# Design review: a minibinder for Cas2

The target was the CRISPR-associated endoribonuclease Cas2 from Chloroflexota.

Target sequence: MRCLLIYDIPNDRARQKIADACLDYGLQRIQYSAFSGNLSRTHQRELMTEVKRRLGKNAGNIQLFTFPDDIWNARRVINQGESHE

Starting binder sequence: SAELKAFEKLAKTGGPANLDMDVPLDEKGKKKKVPVNVQINAIRSKKTVTWVLLIKLKDKPGKAGLILMNTKKKEFDAEKLLEDIKEVVKDIQ

A model of the two together, with the target as the first chain:
């Protein structure tokens, strides 16, 4: 089961600590504020507990999504954005 | 269209949404509408919005497609997103 963890955390220190937790659980960064990897249900719960603890009282939004591998492997990735112009 | 306005609102507010759509397809002169549900999560950050869209066929449980998208808040193109959803539906039907 493929996991995707996405966050919006304004505080720089809290954000780094949460990114470190994702890395500790073997997730890989796929975008600025997104990590993915395979986790058991037990590890998913542990990771979410740990990232909540690291967030502490800081403002933030953290979401974990799960997908079957075939849906994940066929995903479409789109970046809409541009530089100055 | 109601779908484009819903996408534009989500770009501004973020949050979860569920959207039922009948997607028009025209394949080899055969016109049909494919009923889908789109589960949307738009996660806003300082300058961007990260989108998770899970597109499910209502008539074929287990047939689904996933869009992961990053947009800059001022440069979101809802019409392009709708086109991308239609292409996903074409692929998974």
């Amino acid at each position: 089961m493929r996991c995707l963890l996405i966050y919006d955390i304004p505080n720089d220190r809290a954000r780094q600590k949460i990114a470190d937790a994702c890395l500790d659980y073997g997730l890989q960064r796929i975008q600025y504020s997104a990590f993915s990897g395979n986790l058991s249900r037990t590890h998913q719960r542990e990771l979410m507990t740990e990232v909540k603890r690291r967030l502490g009282k800081n403002a933030g939004n953290i979401q974990l999504f799960t997908f079957p591998d075939d849906i994940w492997n066929a995903r479409r990735v789109i970046n809409q954005g541009e530089s100055h112009e | 269209s109601a779908e484009l306005k819903a996408f534009e609102k989500l770009a501004k507010t973020g949050g979860p949404a569920n959207l039922d759509m009948d997607v028009p397809l025209d394949e080899k002169g055969k016109k049909k509408k494919v009923p889908v549900n789109v589960q949307i999560n738009a996660i806003r950050s300082k300058k961007t919005v990260t989108w998770v869209l899970l597109i499910k066929l209502k008539d074929k449980p287990g047939k689904a497609g996933l869009i992961l998208m990053n947009t800059k808040k001022k440069e979101f193109d809802a019409e392009k997103l709708l086109e991308d959803i239609k292409e996903v539906v074409k692929d998974i039907q």

All structures and binding outcomes described here were computed, not measured.

## The face of binder strands 2 and 3

The first candidate combined p.Leu54Tyr and p.Asp84Asn. In the binder, Leu54 on strand 3 had grazed target Ile71, and Asp84 on helix 2 had rested against target Ile78. The computed verdict was that the pair left binding about unchanged, so the starting design remained the incumbent. Tyr54 lay against target Phe67 and Ile71, and Asn84 still met target Ile78. The added aromatic contact brought no evident net benefit.

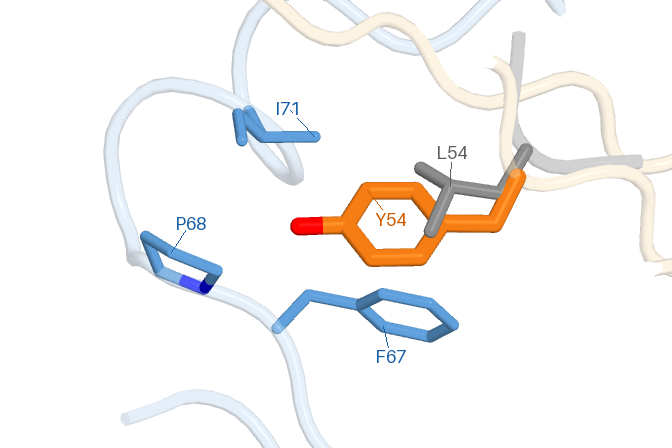
The binder's p.Leu54Tyr substitution, with the old side chain gray, the new one orange, and target Phe67, Pro68 and Ile71 blue. Each close-up shows one of several predicted models, with close polar atoms joined by dashes; a bond that most other predictions lack is treated as absent in the text.

Next came p.Leu54Phe with p.Ala64Ile, at binder positions that had only brushed target Ile71. For this variant, the interface was predicted to bind far worse. Phe54 reached target Phe65 and Phe67, while Ile64 stayed peripheral. Binder Asn41 and Ile43 both left target Phe65 and found other partners. That rearrangement may have mattered more than ring size, since tyrosine had been tolerated at position 54.

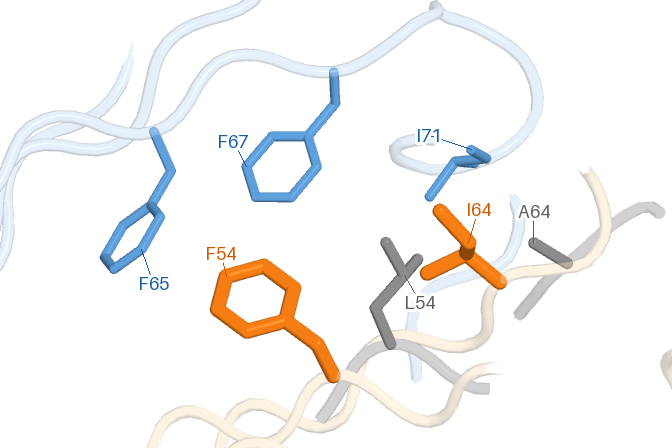
Substitutions p.Leu54Phe and p.Ala64Ile beside target Phe65, Phe67 and Ile71.

The third candidate carried p.Thr13Glu and p.Ile43Met. Binder Thr13, on helix 1, had made no lasting target contact, whereas Ile43 on strand 2 had touched target Ile6, Gln63 and Phe65. In summary, predicted binding moved upward, and both substitutions entered the incumbent. Met43 gave up target Phe65 but kept Ile6 and Gln63 and added Tyr7, Asp8 and Asn61. Its longer, flexible chain plausibly suited this stretch of sheet. Glu13 stayed off the interface, although an indirect contribution could not be excluded.

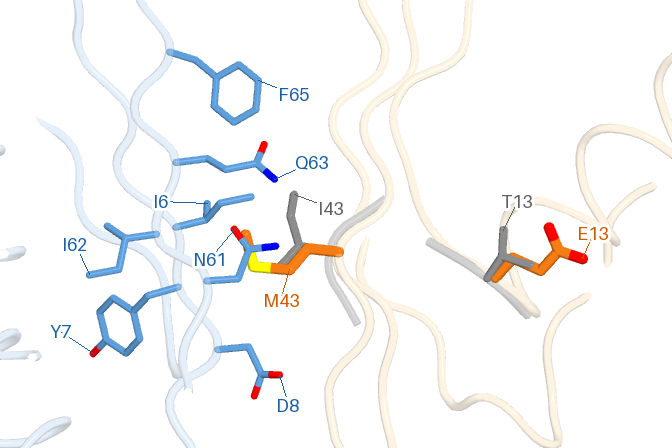
Substitutions p.Ile43Met and p.Thr13Glu, with target Ile6, Tyr7, Asp8, Asn61, Gln63 and Phe65.

## The core of binder strand 4

Substitutions p.Leu68Val and p.Glu87Leu followed. Binder Leu68 had nestled against target Leu4, Trp72 and Arg75 while its backbone paired with target Arg76 and Ile78. Binder Glu87 had skimmed target Arg76. The modelled complex bound far less tightly than the incumbent. Val68 kept the backbone hydrogen bonds but lost the side-chain packing, and binder Met69 left target Gln80. Valine was probably too short for this site, and the closer contact of Leu87 with target Arg76 did not compensate.

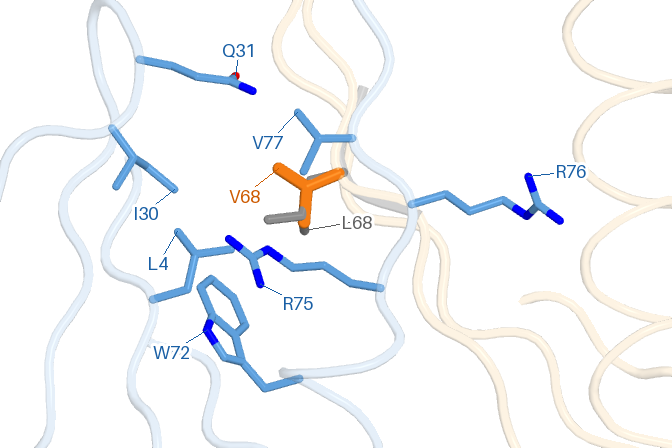
The p.Leu68Val site among target Leu4, Trp72, Arg75 and Arg76.

Another candidate joined p.Leu66Val to p.Leu68Phe. Binder Leu66 had touched target Phe67, Trp72 and Arg75 and paired with the backbone of target Arg76, next to the site that Leu68 filled. Here is what the pair did in the model: it lowered affinity sharply. No reliable binding pose emerged, so new contacts could not be read. Shortening one leucine while enlarging the other may have spoiled their shared fit around target Trp72.

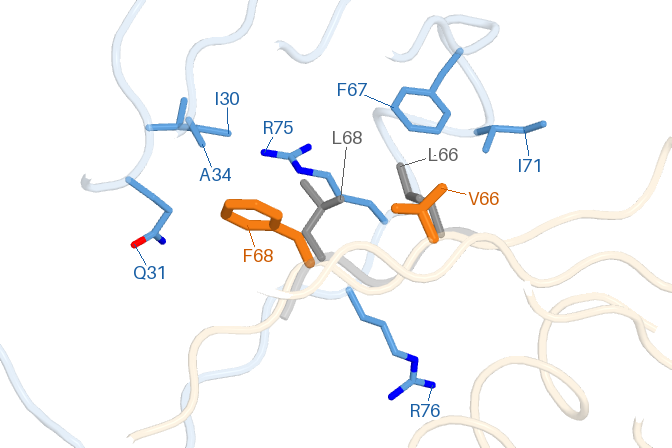
Substitutions p.Leu68Phe and p.Leu66Val with target Gln31, Phe67, Ile71 and Arg75.

The pairing of p.Leu66Phe and p.Lys80Val again replaced the leucine beside target Phe67 and Trp72, along with a helix 2 lysine that had grazed target Gln80. The prediction was that it weakened binding greatly. The binder could not be placed with confidence. A rigid ring at position 66 might have crowded the target's aromatics, but there were no dependable contacts to confirm this.

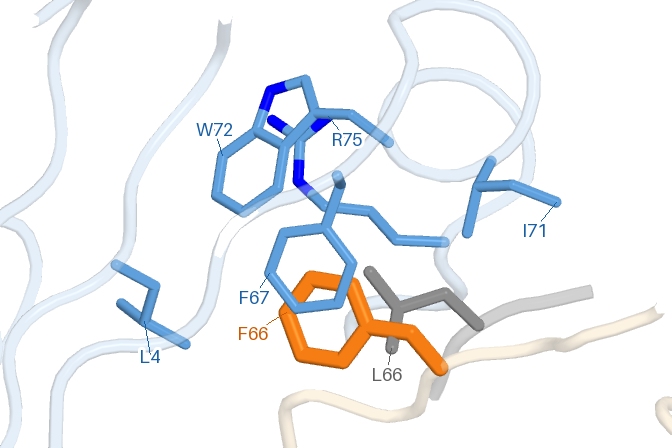
The p.Leu66Phe site with target Leu4, Phe67, Ile71, Trp72 and Arg75.

The next substitutions were p.Asn70Pro and p.Val88Leu. Binder Asn70 had hydrogen-bonded to target Gln31 and, backbone to backbone, to target Ile78 and Gln80. Binder Val88 had leaned on target Arg76. This variant's interface was expected to bind far worse. Leu88 kept its partner, but Pro70 merely touched target Gln31, without any of those hydrogen bonds. Binder Met43 also lost target Asp8, and binder Leu68 lost target Leu4. Proline has no backbone amide hydrogen and likely interrupted the pairing between the chains.

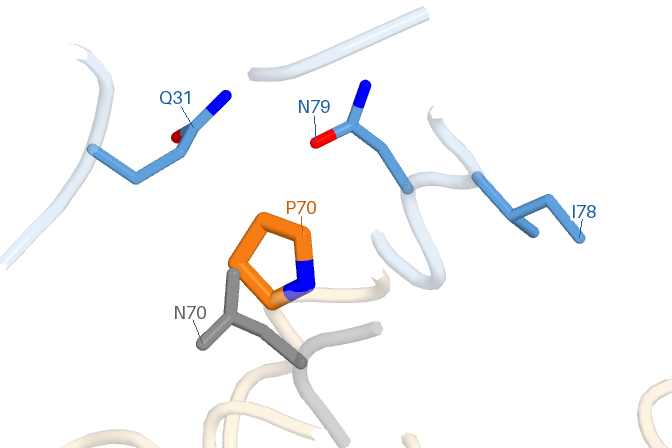
Substitution p.Asn70Pro opposite target Gln31, Ile78 and Asn79.

## Binder strand 4 and the target's tail

A further candidate introduced p.Asn41Thr and p.Lys72Arg. Binder Asn41 had contacted target Phe65, while Lys72 had paired with the backbone of target Gln80 and touched target Gly81. The direction of predicted binding was upward, and this candidate became the incumbent. Thr41 stayed on target Phe65. Arg72 retained the lysine's contacts, lay against target Glu82, hydrogen-bonded to its backbone and formed a salt bridge with target Glu85. The guanidinium group may have suited this acidic tail, though its effect was not separated from that of Thr41.

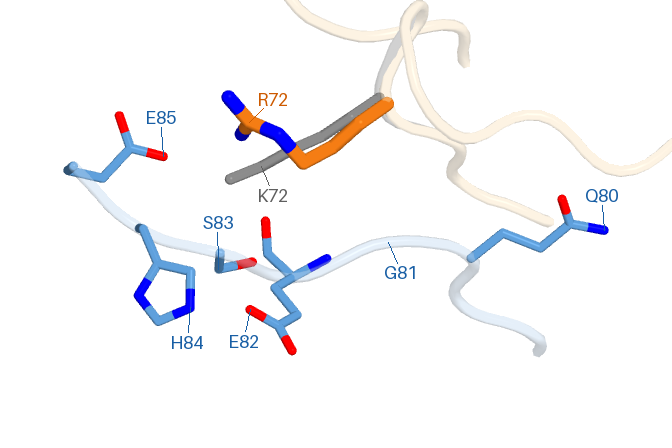
Substitution p.Lys72Arg alongside target Gln80 through Glu85.

Then p.Ile67Leu and p.Arg72Pro replaced an isoleucine that had touched target Ile78 and the arginine that had engaged the tail. The resulting complex was predicted to bind less tightly than the incumbent. Leu67 added target Arg76, but Pro72 only rested on target Gln80, losing the backbone bond and the contacts beyond it. Binder Thr71 and Asp77 also lost their interactions with target Gln80. Proline probably frayed the end of the paired strands.

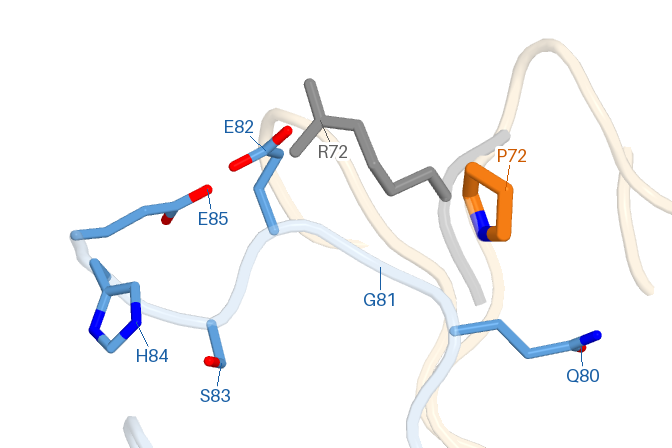
Substitution p.Arg72Pro alongside target Gln80 through Glu85.

With p.Ala64Glu and p.Met69Val, the replaced binder residues were an alanine now lying against target Ile71 and a methionine spanning target Ile78 and Gln80. Their computed effect was a large drop in affinity. Glu64 still touched target Ile71, while Val69 reached only target Ile78. The shorter reach, a charge beside a hydrophobic residue, or both could have been responsible.

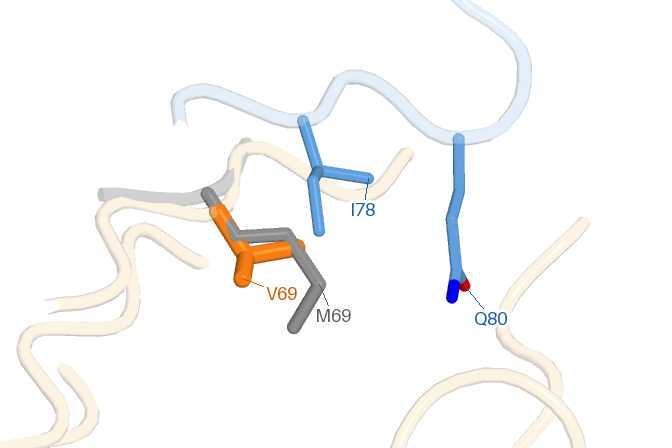
The p.Met69Val site facing target Ile78 and Gln80.

Substitution p.Met69Val recurred with p.Thr71Ile, which replaced another binder neighbor of target Gln80. The model's estimate was that the pair weakened binding severely. Val69 again touched only target Ile78. Ile71 spread across target Ile78, Asn79 and Gln80, yet binder Asn70 and Arg72 lost their backbone bonds to target Gln80. Extra side-chain contact seemed a poor exchange for strand pairing.

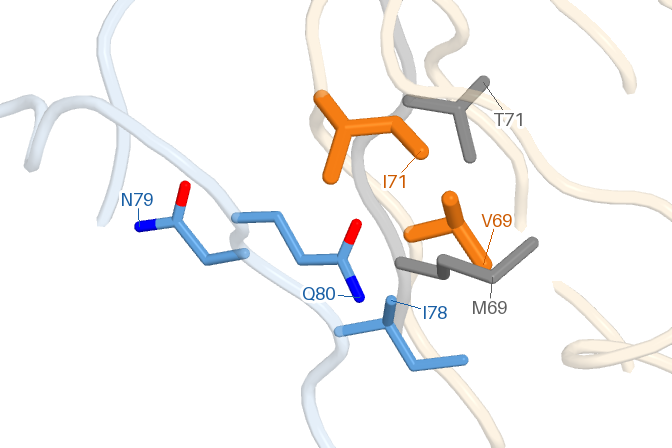
Substitutions p.Thr71Ile and p.Met69Val with target Ile78, Asn79 and Gln80.

## The sheet contacts and their rim

The following candidate contained p.Leu68Glu and p.Phe76His. Binder Leu68 had sat among target Leu4, Trp72 and Arg75, and the binder loop residue Phe76 had brushed target Gln80. For this variant, the interface was computed to bind far worse. No trustworthy pose was found. Burying a carboxylate in a largely hydrophobic site was a plausible cost, even with target Arg75 nearby, though His76 may also have contributed.

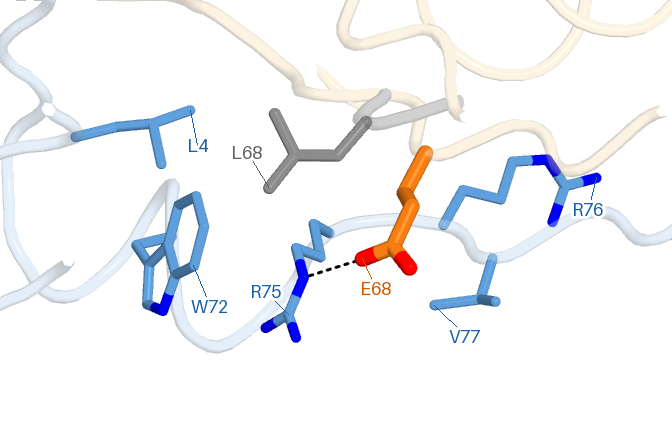
Substitution p.Leu68Glu with target Leu4, Trp72, Arg75, Arg76 and Val77.

Two binder methionines changed in p.Met43Ile and p.Met69Ile. Met43 had covered target Ile6, Tyr7, Asp8, Asn61 and Gln63, and Met69 had bridged target Ile78 and Gln80. In short, predicted binding went steeply downward. Ile43 retained only target Ile6, and Ile69 only target Ile78, while binder Ile67, Glu75 and Asp77 also lost contacts. Both sites appeared to favor a long, unbranched chain, consistent with the earlier candidates at these positions.

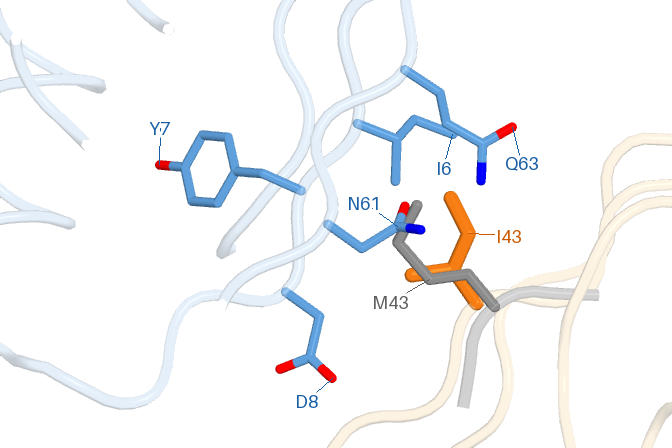
Substitution p.Met43Ile over target Ile6, Tyr7, Asp8, Asn61 and Gln63.

At the rim, p.Arg44Asn and p.Lys80Ala replaced binder residues that had only skimmed target Asp8 and Gln80, respectively. This complex was modelled as binding less tightly than the incumbent. Asn44 remained marginal, and Ala80 had no persistent contact. Binder Arg72 traded its backbone pairing with target Gln80 for another hydrogen bond to that residue and left target Gly81, while binder Ile67 left target Ile78. Contacts at the substituted sites did not explain the result.

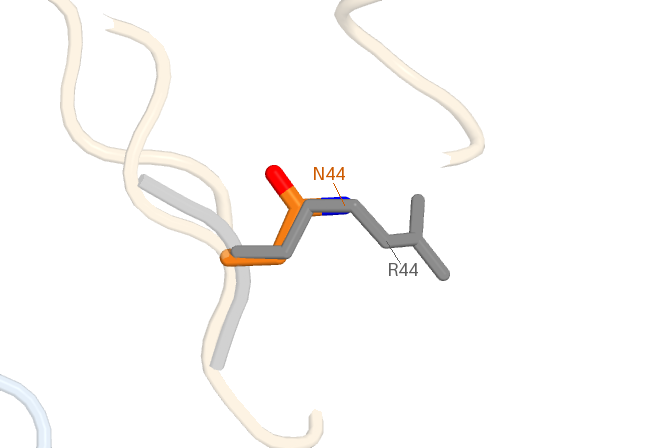
The p.Arg44Asn site, with no target residue near enough to be drawn.

Next were p.Thr71Asp and p.Glu87Pro. Binder Thr71 had rested on target Gln80, and Glu87 had made glancing contact with target Arg76. Here is what they did to predicted affinity: they lowered it greatly. The new residues kept those contacts, but binder Arg72 and Asp77 lost backbone hydrogen bonds to target Gln80. Aspartate is a poor strand former and proline disrupts helices, so either could have distorted the binder.

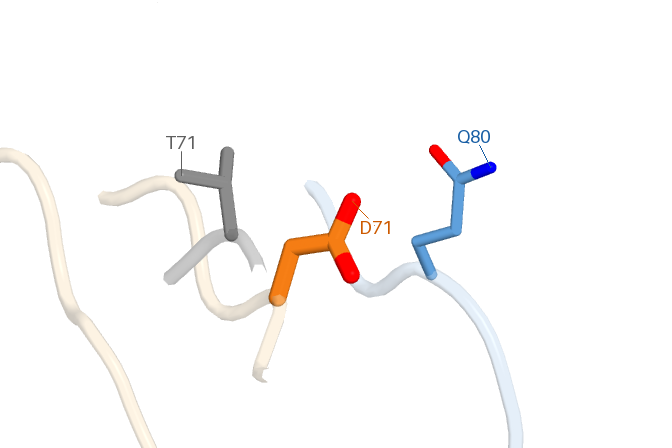
Substitution p.Thr71Asp next to target Gln80.

Another candidate paired p.Ser45Lys with p.Arg72Asn. Binder Ser45, in a loop, had grazed target Asp8, while Arg72 had engaged target Gln80, Gly81, Glu82 and Glu85. The expectation from the model was that binding stayed about the same, and the incumbent was kept. Lys45 settled against target Asp8 and hydrogen-bonded to the backbone of target Tyr32. Asn72 preserved only the backbone bond to target Gln80. Either Lys45 offset the lost tail contacts, or they mattered less than the strand pairing.

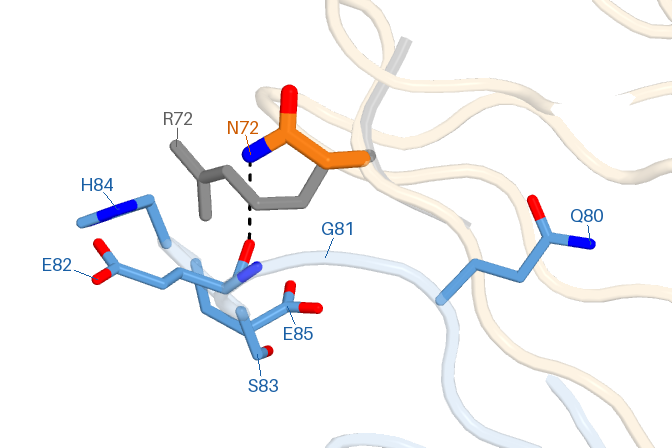
Substitution p.Arg72Asn alongside target Gln80 through Glu85.

Substitution p.Leu66Gly came with p.Asp84Asn. Binder Leu66 had fitted against target Phe67, Trp72 and Arg75, and Asp84 against target Ile78. The variant's interface was predicted to bind far worse. No dependable pose was obtained. Glycine would remove the packing and loosen the strand, a likely cost given that Asn84 had appeared in a neutral candidate, though neither substitution was tested alone.

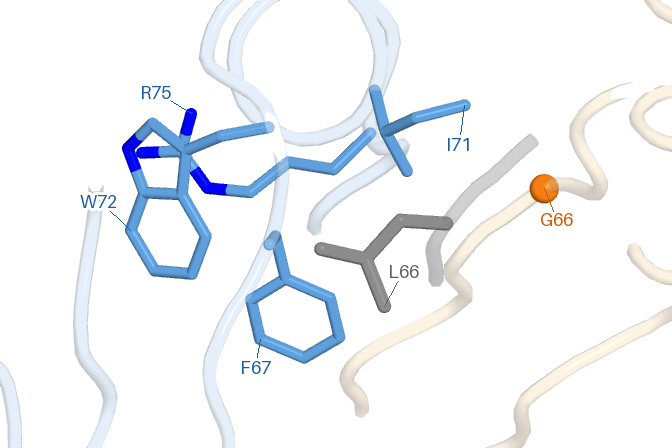
The p.Leu66Gly site with target Phe67, Ile71, Trp72 and Arg75.

## The whole interface

The best design carried p.Thr13Glu, p.Asn41Thr, p.Ile43Met and p.Lys72Arg. It was predicted to bind better than the starting design, with a confidently modelled interface.

Final binder sequence: SAELKAFEKLAKEGGPANLDMDVPLDEKGKKKKVPVNVQITAMRSKKTVTWVLLIKLKDKPGKAGLILMNTRKKEFDAEKLLEDIKEVVKDIQ

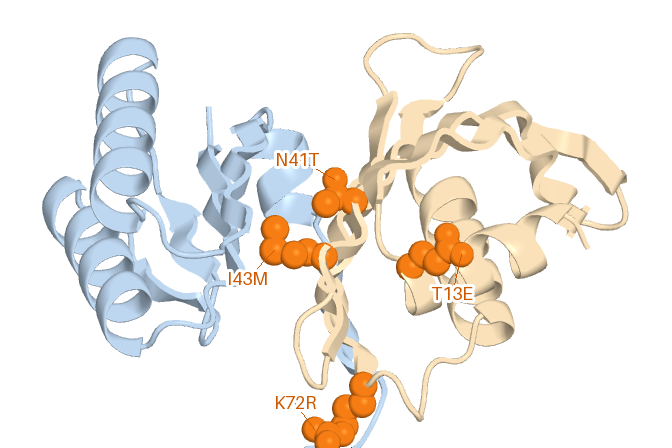
The final complex, with the target pale blue, the binder pale orange and side chains that differ from the start as orange spheres.

The predictions favored a binder whose strand 4 paired with target Arg76, Ile78 and Gln80 through the backbones of binder positions 66, 68, 70 and 72. They favored leucine at binder positions 66 and 68, around target Trp72, and methionine's reach at 43, near target Ile6, and at 69, across target Ile78 and Gln80. Binder Asn70 supplied a polar partner for target Gln31, and Thr71 was compatible with the pairing. Arginine at 72 complemented the target's acidic tail, although asparagine was tolerated there alongside Lys45.

Because substitutions came in pairs, these preferences remained inferences. On that basis, the predictions favored avoiding proline in the paired strand, smaller, aromatic or acidic replacements for the two leucines, β-branched residues at 43 and 69, and changes that gained side-chain contact at the expense of backbone hydrogen bonds to target Gln80.